Interviewer: The target is the Por secretion system C-terminal sorting domain from Raineya orbicola: MYNPVLENWAVERVYPNPAQNKANIDLVALFDENYTIKLFNLQGIEMYEQKGSINKGFNQIEVQFGNNLPKGTYLLLLTTPSQMYQHKLIVQ

The starting binder is a nanobody, numbered sequentially along its chain: QVQLVESGGGLVQPGGRLRLSCAASGFTGPIVIMQWYRQSPGTERELVAAIDIKGGSTDYGDSVKGRFTISRDNAKTTVYLEMNSLKPEDTATYYCSAVDFDGNYWGRGTQVTVSS

In silico complex, binder last:
């Protein structure tokens, strides 16, 4: 489905991938928003949650999921009131 | 094929209530999250409510917190938005969204109009 609303922010990269205990999200935003990041496993179960702020301009968000997250493929979901972004993250 | 079908919109007076439904079909893997967004003409889309399908955790936009409730059926293929104490500013097209490991999916929307 097409959404004509102009996006506030865009993700430029998510790294490293694969990751061990953390990953970074680089993004650029037009205005400030608060975010929620969640990691879901392949069964759709939430394994990690982090909240924070996106500031106008360049942002590097450090997702600090730690050493106790089981190895495998996760869905990284970044959500703000205006929009959402998903990325497959491999944890090794 | 993946489908999301919204229903339950309509015209209601201020202070009224409505219940929206979004039925999901055609998904081959687990749905991770389902959400309600809304948009009025000339405004930006805004998140109304979200539910983690497996875990049941919910989240709400500030403007609807305490008035709206998102829930899911036992089969986890339908989500509901119970809207109470409706105000004229709740007038919008309400869109259902679902996320799985393959992508993001959107329904066509259902109109809610709150007017005297």

Where do they meet?

Designer: On target strands bearing Phe40, Leu75, Leu77, Met84 and Gln86, and nearby loops, including Asn41 to Glu46. All three binder CDR loops take part, along with some framework. Every structure and effect on binding here is computed, not measured.

Interviewer: Call the best design so far the template. What happens to it with leucine in place of Pro30 in CDR1 and leucine in place of Asn104 in CDR3?

Designer: Predicted binding is stronger, and this variant becomes the template. Pro30 only grazed the target loop, whereas Leu30 rests against its Gln43. Leu104 keeps target Met84, a suitably greasy partner, but loses Gln86. Either swap could be responsible.

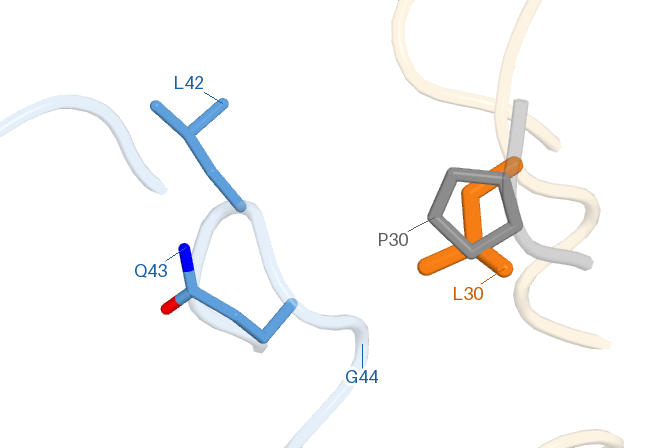
Leucine in place of Pro30 near Leu42, Gln43 and Gly44, with the old side chain gray, the new orange and target residues blue. Dashes in these pictures mark polar contacts in a single prediction; a bond that most other predictions lack is treated as absent in the text.

Interviewer: And valine in place of Leu30, with leucine in place of Val32, also in CDR1?

Designer: The model expects far weaker binding. Val30 hardly reaches target Gln43. Leu32 adds target Gly44 to Phe40 and Leu75, but the binder's Val99 loses Leu75, so the extra bulk may displace CDR3.

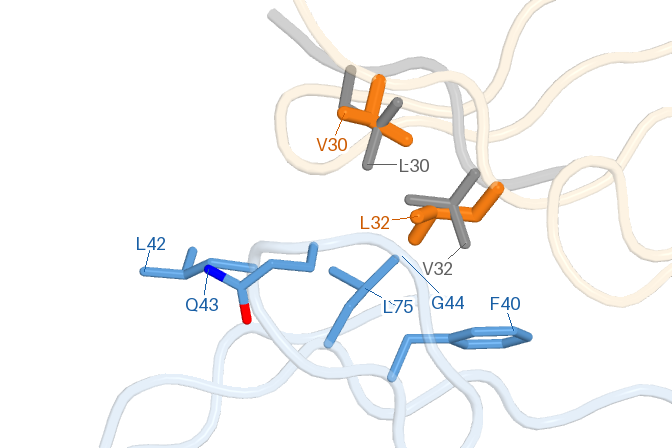
Valine in place of Leu30 and leucine in place of Val32, near target Phe40, Gln43, Gly44 and Leu75.

Interviewer: In CDR3, what about asparagine in place of Phe101 and glutamate in place of Asp102?

Designer: Predicted binding is much weaker, and the model cannot place the binder reliably. Phe101 lay against target Asn41, Leu42, Thr73, Tyr74 and Leu75, while Asp102 was peripheral. A small amide probably cannot fill the ring's space.

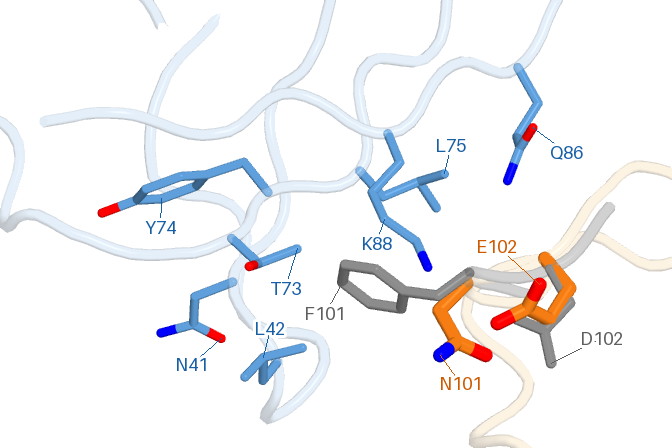
Asparagine in place of Phe101 and glutamate in place of Asp102, laid onto the template's pose near target Leu42, Tyr74, Leu75 and Lys88.

Interviewer: Tyrosine in place of Lys54 in CDR2, with glycine in place of Asp102?

Designer: Binding comes out weaker in the prediction. Tyr54 leans on target Gly44, which lysine only brushed, and Gly102 stays marginal. The contacts don't explain the decline.

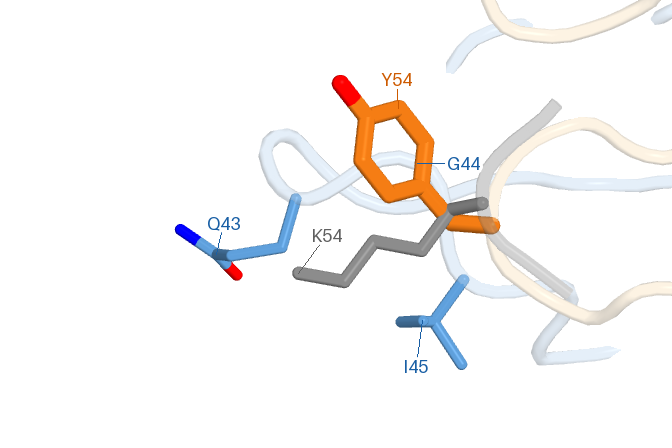
Tyrosine in place of Lys54, beside target Gln43, Gly44 and Ile45.

Interviewer: Suppose proline returns in place of Leu30, with threonine in place of Asp100 in CDR3.

Designer: That weakens predicted binding. Proline gives up target Gln43, and the binder's Val32 loses Leu75. Thr100 keeps the backbone hydrogen bond to target Gln86, so lost CDR1 packing is a plausible cause.

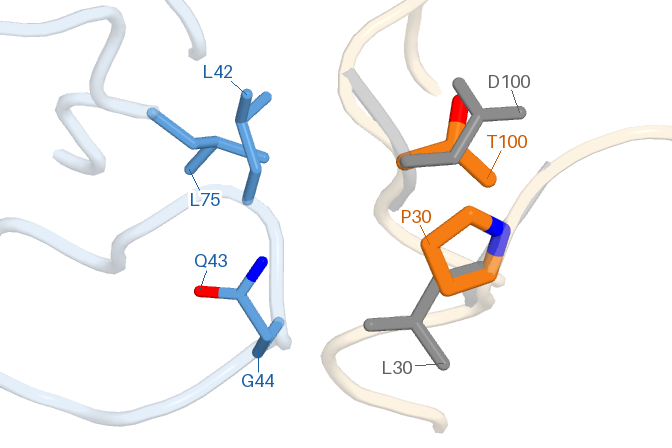
Proline in place of Leu30 and threonine in place of Asp100, with target Leu42, Gln43, Gly44 and Leu75.

Interviewer: And threonine in place of Asp100, with tyrosine in place of Asp102?

Designer: Computed binding is far weaker. Thr100 still bonds to target Gln86, but Tyr102 finds little to touch. The binder's Phe101 loses its own backbone bond to Gln86, and Val99 loses Leu75 and Gln86, suggesting an unsettled loop.

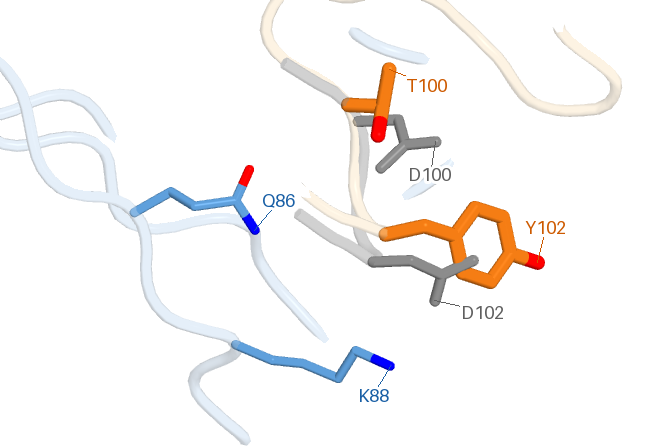
Threonine in place of Asp100 and tyrosine in place of Asp102, near target Gln86 and Lys88.

Interviewer: In CDR2, glutamine in place of Asp52 and alanine in place of Lys54?

Designer: Stronger binding is predicted, and both swaps enter the template. Asp52 sat near target Glu46, two negative charges together. Neutral glutamine hydrogen-bonds to Glu46 and keeps the packing on Phe40, while Ala54 settles against target Gly44. Relieving repulsion probably helps, though neither swap is isolated.

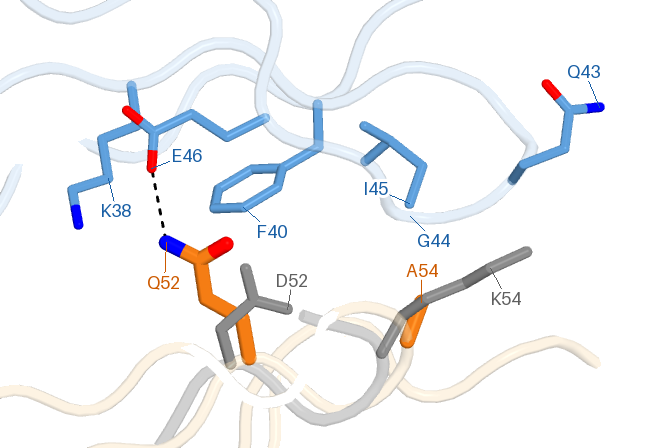
Glutamine in place of Asp52 and alanine in place of Lys54, near target Lys38, Phe40, Gly44 and Glu46.

Interviewer: What follows from tyrosine in place of Ala54 and serine in place of Asp100?

Designer: The prediction is weaker binding. Tyr54 still meets target Gly44, and Ser100 keeps the Gln86 bond. However, the binder's Val32 loses Gly44, and framework Leu47 loses its backbone bond to target Pro81. The ring may shift the binder.

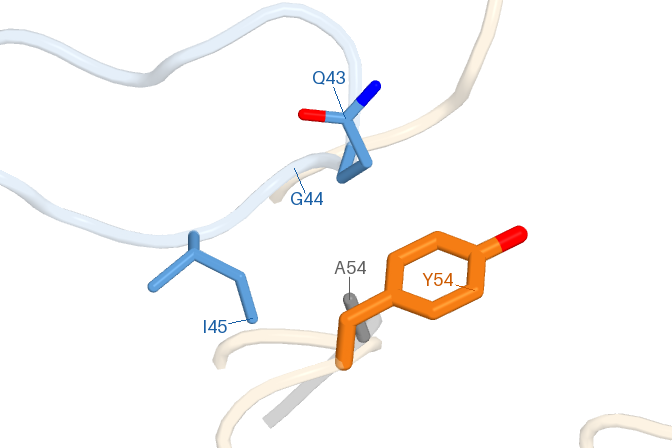
Tyrosine in place of Ala54, next to target Gln43, Gly44 and Ile45.

Interviewer: Lysine in place of Leu30, and arginine in place of Leu104?

Designer: Expected binding is weaker. Lys30 retains target Gln43, and Arg104 adds a hydrogen bond to the backbone of target Met84. But the binder's Gln35 and Tyr37 lose Met84, and Ile33 loses Phe40, which may outweigh that bond.

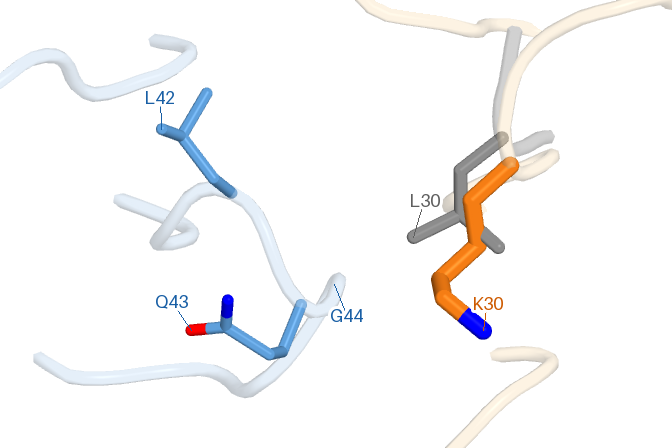
Lysine in place of Leu30, near target Leu42, Gln43 and Gly44.

Interviewer: How about alanine in place of Asp100 and threonine in place of Phe101?

Designer: Far weaker, by prediction. Alanine preserves the bond to target Gln86, which needs only backbone. Thr101 merely skims target Leu42 and Lys88, so the lost aromatic packing is the likelier cause.

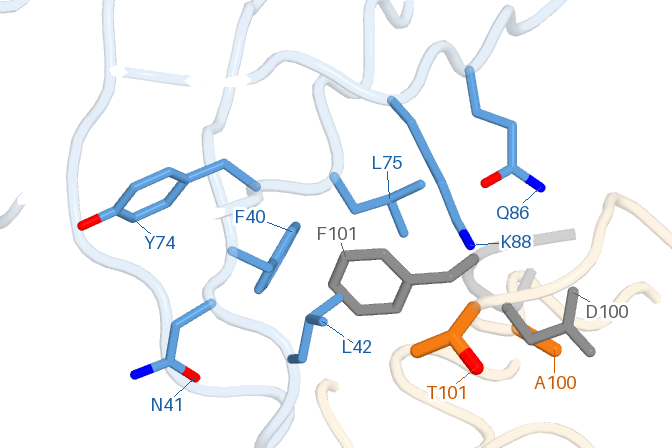
Alanine in place of Asp100 and threonine in place of Phe101, near target Leu42, Leu75, Gln86 and Lys88.

Interviewer: Phenylalanine in place of Ile33 in CDR1, with valine in place of Phe101?

Designer: Modelled binding becomes much weaker. Phe33 adds target Leu77 to Phe40. Val101 reaches target Leu42 and Lys88 but leaves Asn41, Thr73, Tyr74 and Leu75. A ring gained elsewhere apparently doesn't compensate.

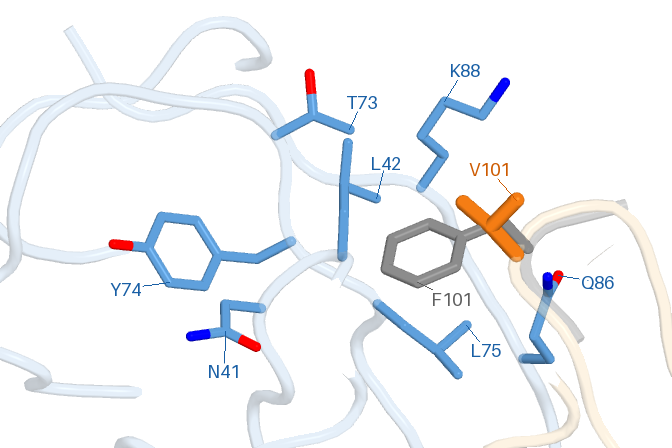
Valine in place of Phe101, among target Asn41, Leu42, Tyr74, Leu75 and Lys88.

Interviewer: Arginine in place of Ile33, with threonine in place of Asp100?

Designer: This variant has stronger predicted binding and takes over as template. Position 33 trades target Phe40 for Leu77, where arginine's long aliphatic stem could lie. Thr100 keeps its bond, and the binder's Gln52 gains one to target Lys38. Thr100 also appeared in weaker variants, which hints at arginine's contribution without establishing it.

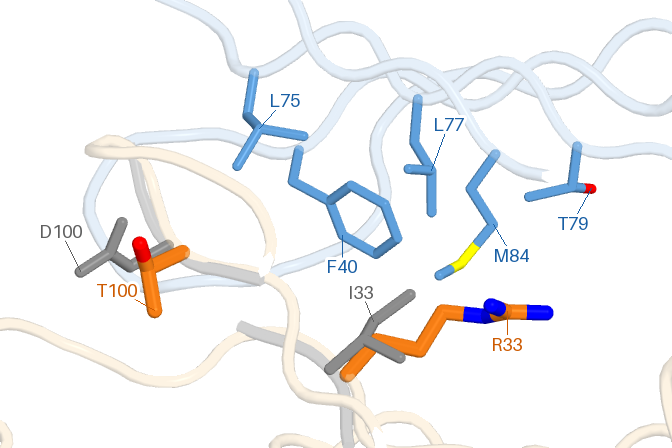
Arginine in place of Ile33 and threonine in place of Asp100, with target Phe40, Leu75, Leu77 and Met84.

Interviewer: Methionine in place of Gln52, and asparagine in place of Phe101?

Designer: Binding is predicted to be far weaker, with no dependable pose. Methionine cannot reproduce glutamine's bonds to target Lys38 and Glu46, but Asn101 is common to both variants that resist placement, making it the main suspect.

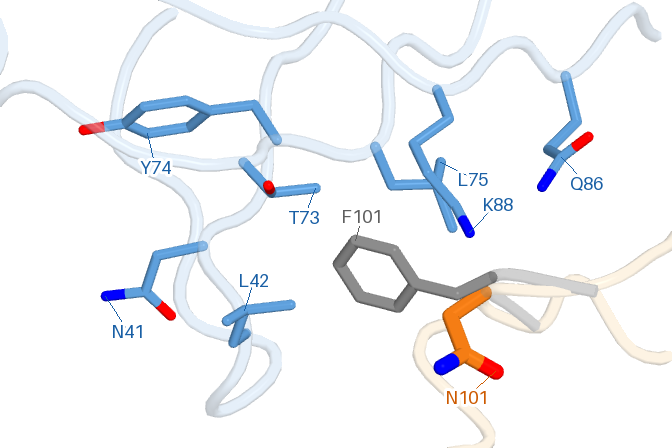
Asparagine in place of Phe101, laid onto the template's pose near target Asn41, Leu42, Tyr74 and Leu75.

Interviewer: Isoleucine in place of Gln52, with alanine in place of Gly103 in CDR3?

Designer: Predicted binding is essentially unchanged, so the template stays. Ile52 loses the hydrogen bonds but nestles against target Lys38 and Phe40, and Ala103 remains peripheral. The binder's Asp102 gains a salt bridge to target Lys88. Gains and losses may cancel.

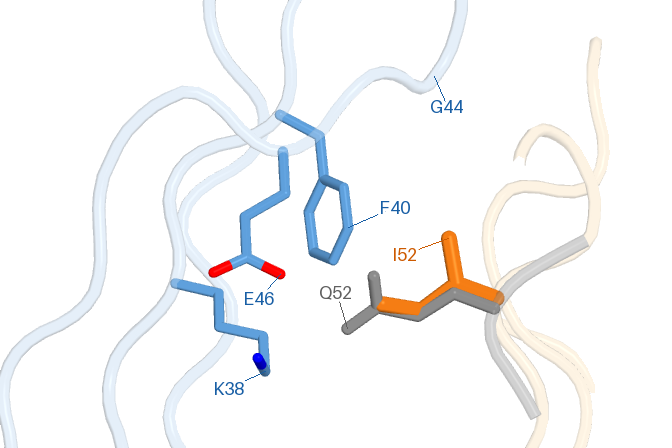
Isoleucine in place of Gln52, near target Lys38, Phe40 and Glu46.

Interviewer: Phenylalanine in place of Val32, and valine in place of Leu104?

Designer: The computed result is much weaker binding. Val104 keeps target Met84 and Gln86. Phe32 adds target Leu75, but the binder's Phe101 loses Asn41, so the rings may compete for room.

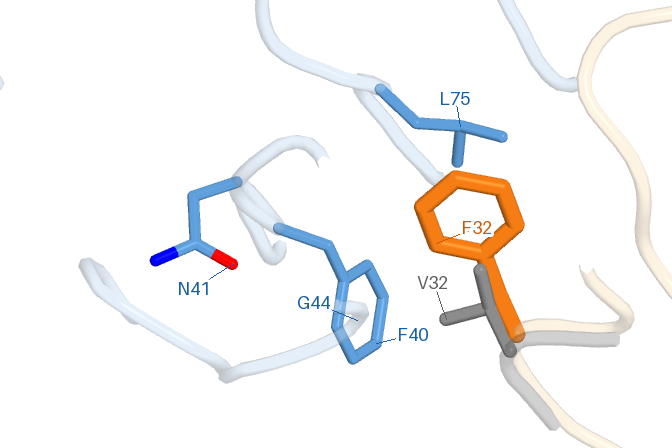
Phenylalanine in place of Val32, near target Phe40, Asn41, Gly44 and Leu75.

Interviewer: What of phenylalanine in place of Leu30 and threonine in place of Gln52?

Designer: Together they make predicted binding far weaker. Phe30 extends onto target Gly44, which the binder's Val32 loses. Thr52 keeps target Phe40 but neither bonds to Lys38 and Glu46 nor packs against Lys38 as isoleucine did. Both could contribute.

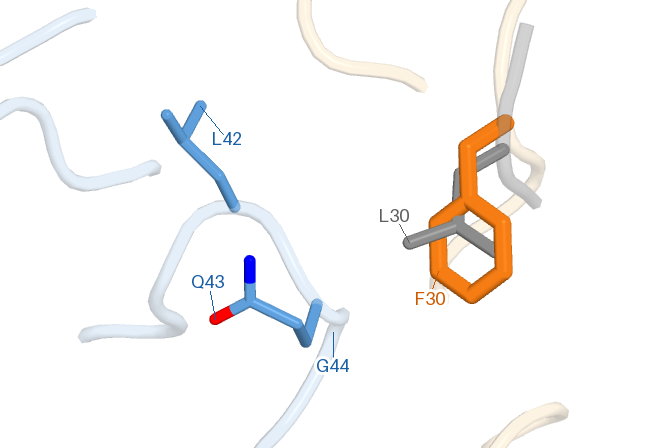
Phenylalanine in place of Leu30, beside target Leu42, Gln43 and Gly44.

Interviewer: Isoleucine in place of Thr100, and isoleucine in place of Phe101?

Designer: Much weaker binding is expected. Ile100 keeps the backbone bond to target Gln86, but Ile101 loses its own and packs only against Leu42. Hydrophobicity without the flat ring seems insufficient.

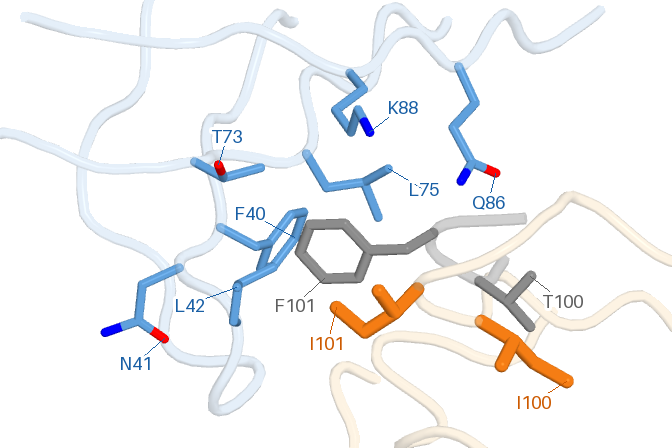
Isoleucine in place of both Thr100 and Phe101, near target Leu42, Thr73, Leu75 and Gln86.

Interviewer: And tyrosine in place of Val32, with serine in place of Ala54?

Designer: The model predicts far weaker binding. Ser54, like alanine in this template, hardly engages the target. Tyr32 reaches target Leu75, while the binder's Val99 loses Leu75 and Phe101 loses Asn41, again suggesting crowding.

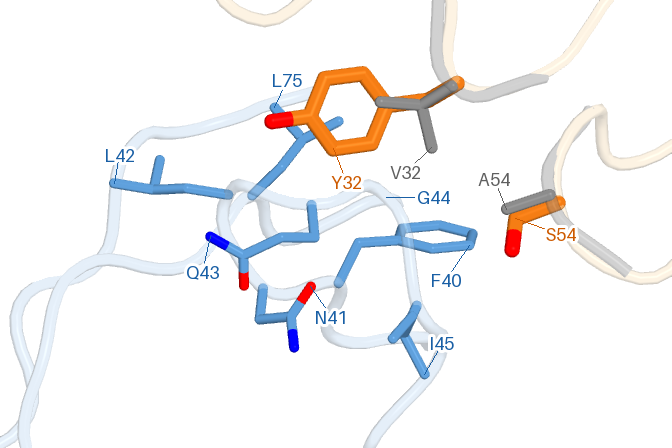
Tyrosine in place of Val32 and serine in place of Ala54, near target Phe40, Asn41, Gly44 and Leu75.

Interviewer: Which design comes out best overall?

Designer: The template carrying Leu30, Arg33, Gln52, Ala54, Thr100 and Leu104. Its interface is confidently modelled, and its predicted binding is far stronger than the start's.

Its sequence is: QVQLVESGGGLVQPGGRLRLSCAASGFTGLIVRMQWYRQSPGTERELVAAIQIAGGSTDYGDSVKGRFTISRDNAKTTVYLEMNSLKPEDTATYYCSAVTFDGLYWGRGTQVTVSS

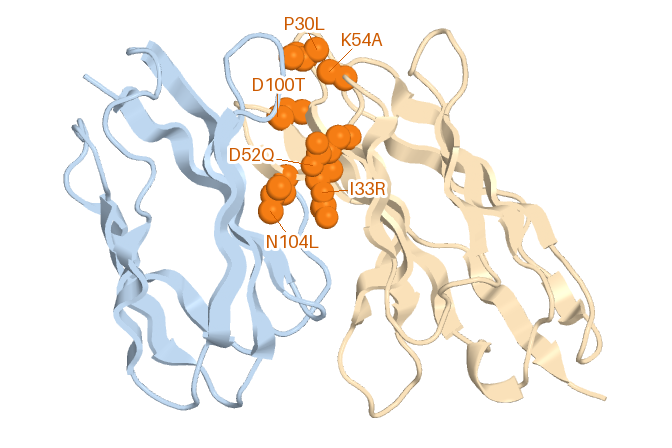
The final complex, with the target pale blue, the binder pale orange and side chains differing from the start as orange spheres.

Interviewer: So what does this target want from a binder?

Designer: The predictions favor phenylalanine at binder position 101, against target Asn41, Leu42 and Thr73 to Leu75, with valine at 32 leaving room for it and Val99. They favor leucine at 30 against target Gln43 and at 104 against Met84, and arginine at 33 along Leu77. Position 52 suits a neutral side chain reaching target Lys38 and Phe40, either glutamine or isoleucine, with small alanine at 54. Position 100 bonds to target Gln86 through its backbone, whichever side chain is tried. Framework Tyr37, Arg45, Leu47 and Trp106 together cover target Pro81 to Met84.

Because the swaps come in pairs, individual roles are inferences. Still, the predictions argue against smaller side chains at 101, larger ones at 32, tyrosine at 54 and negative charge beside target Glu46. An added contact is a poor bargain when neighbors lose theirs.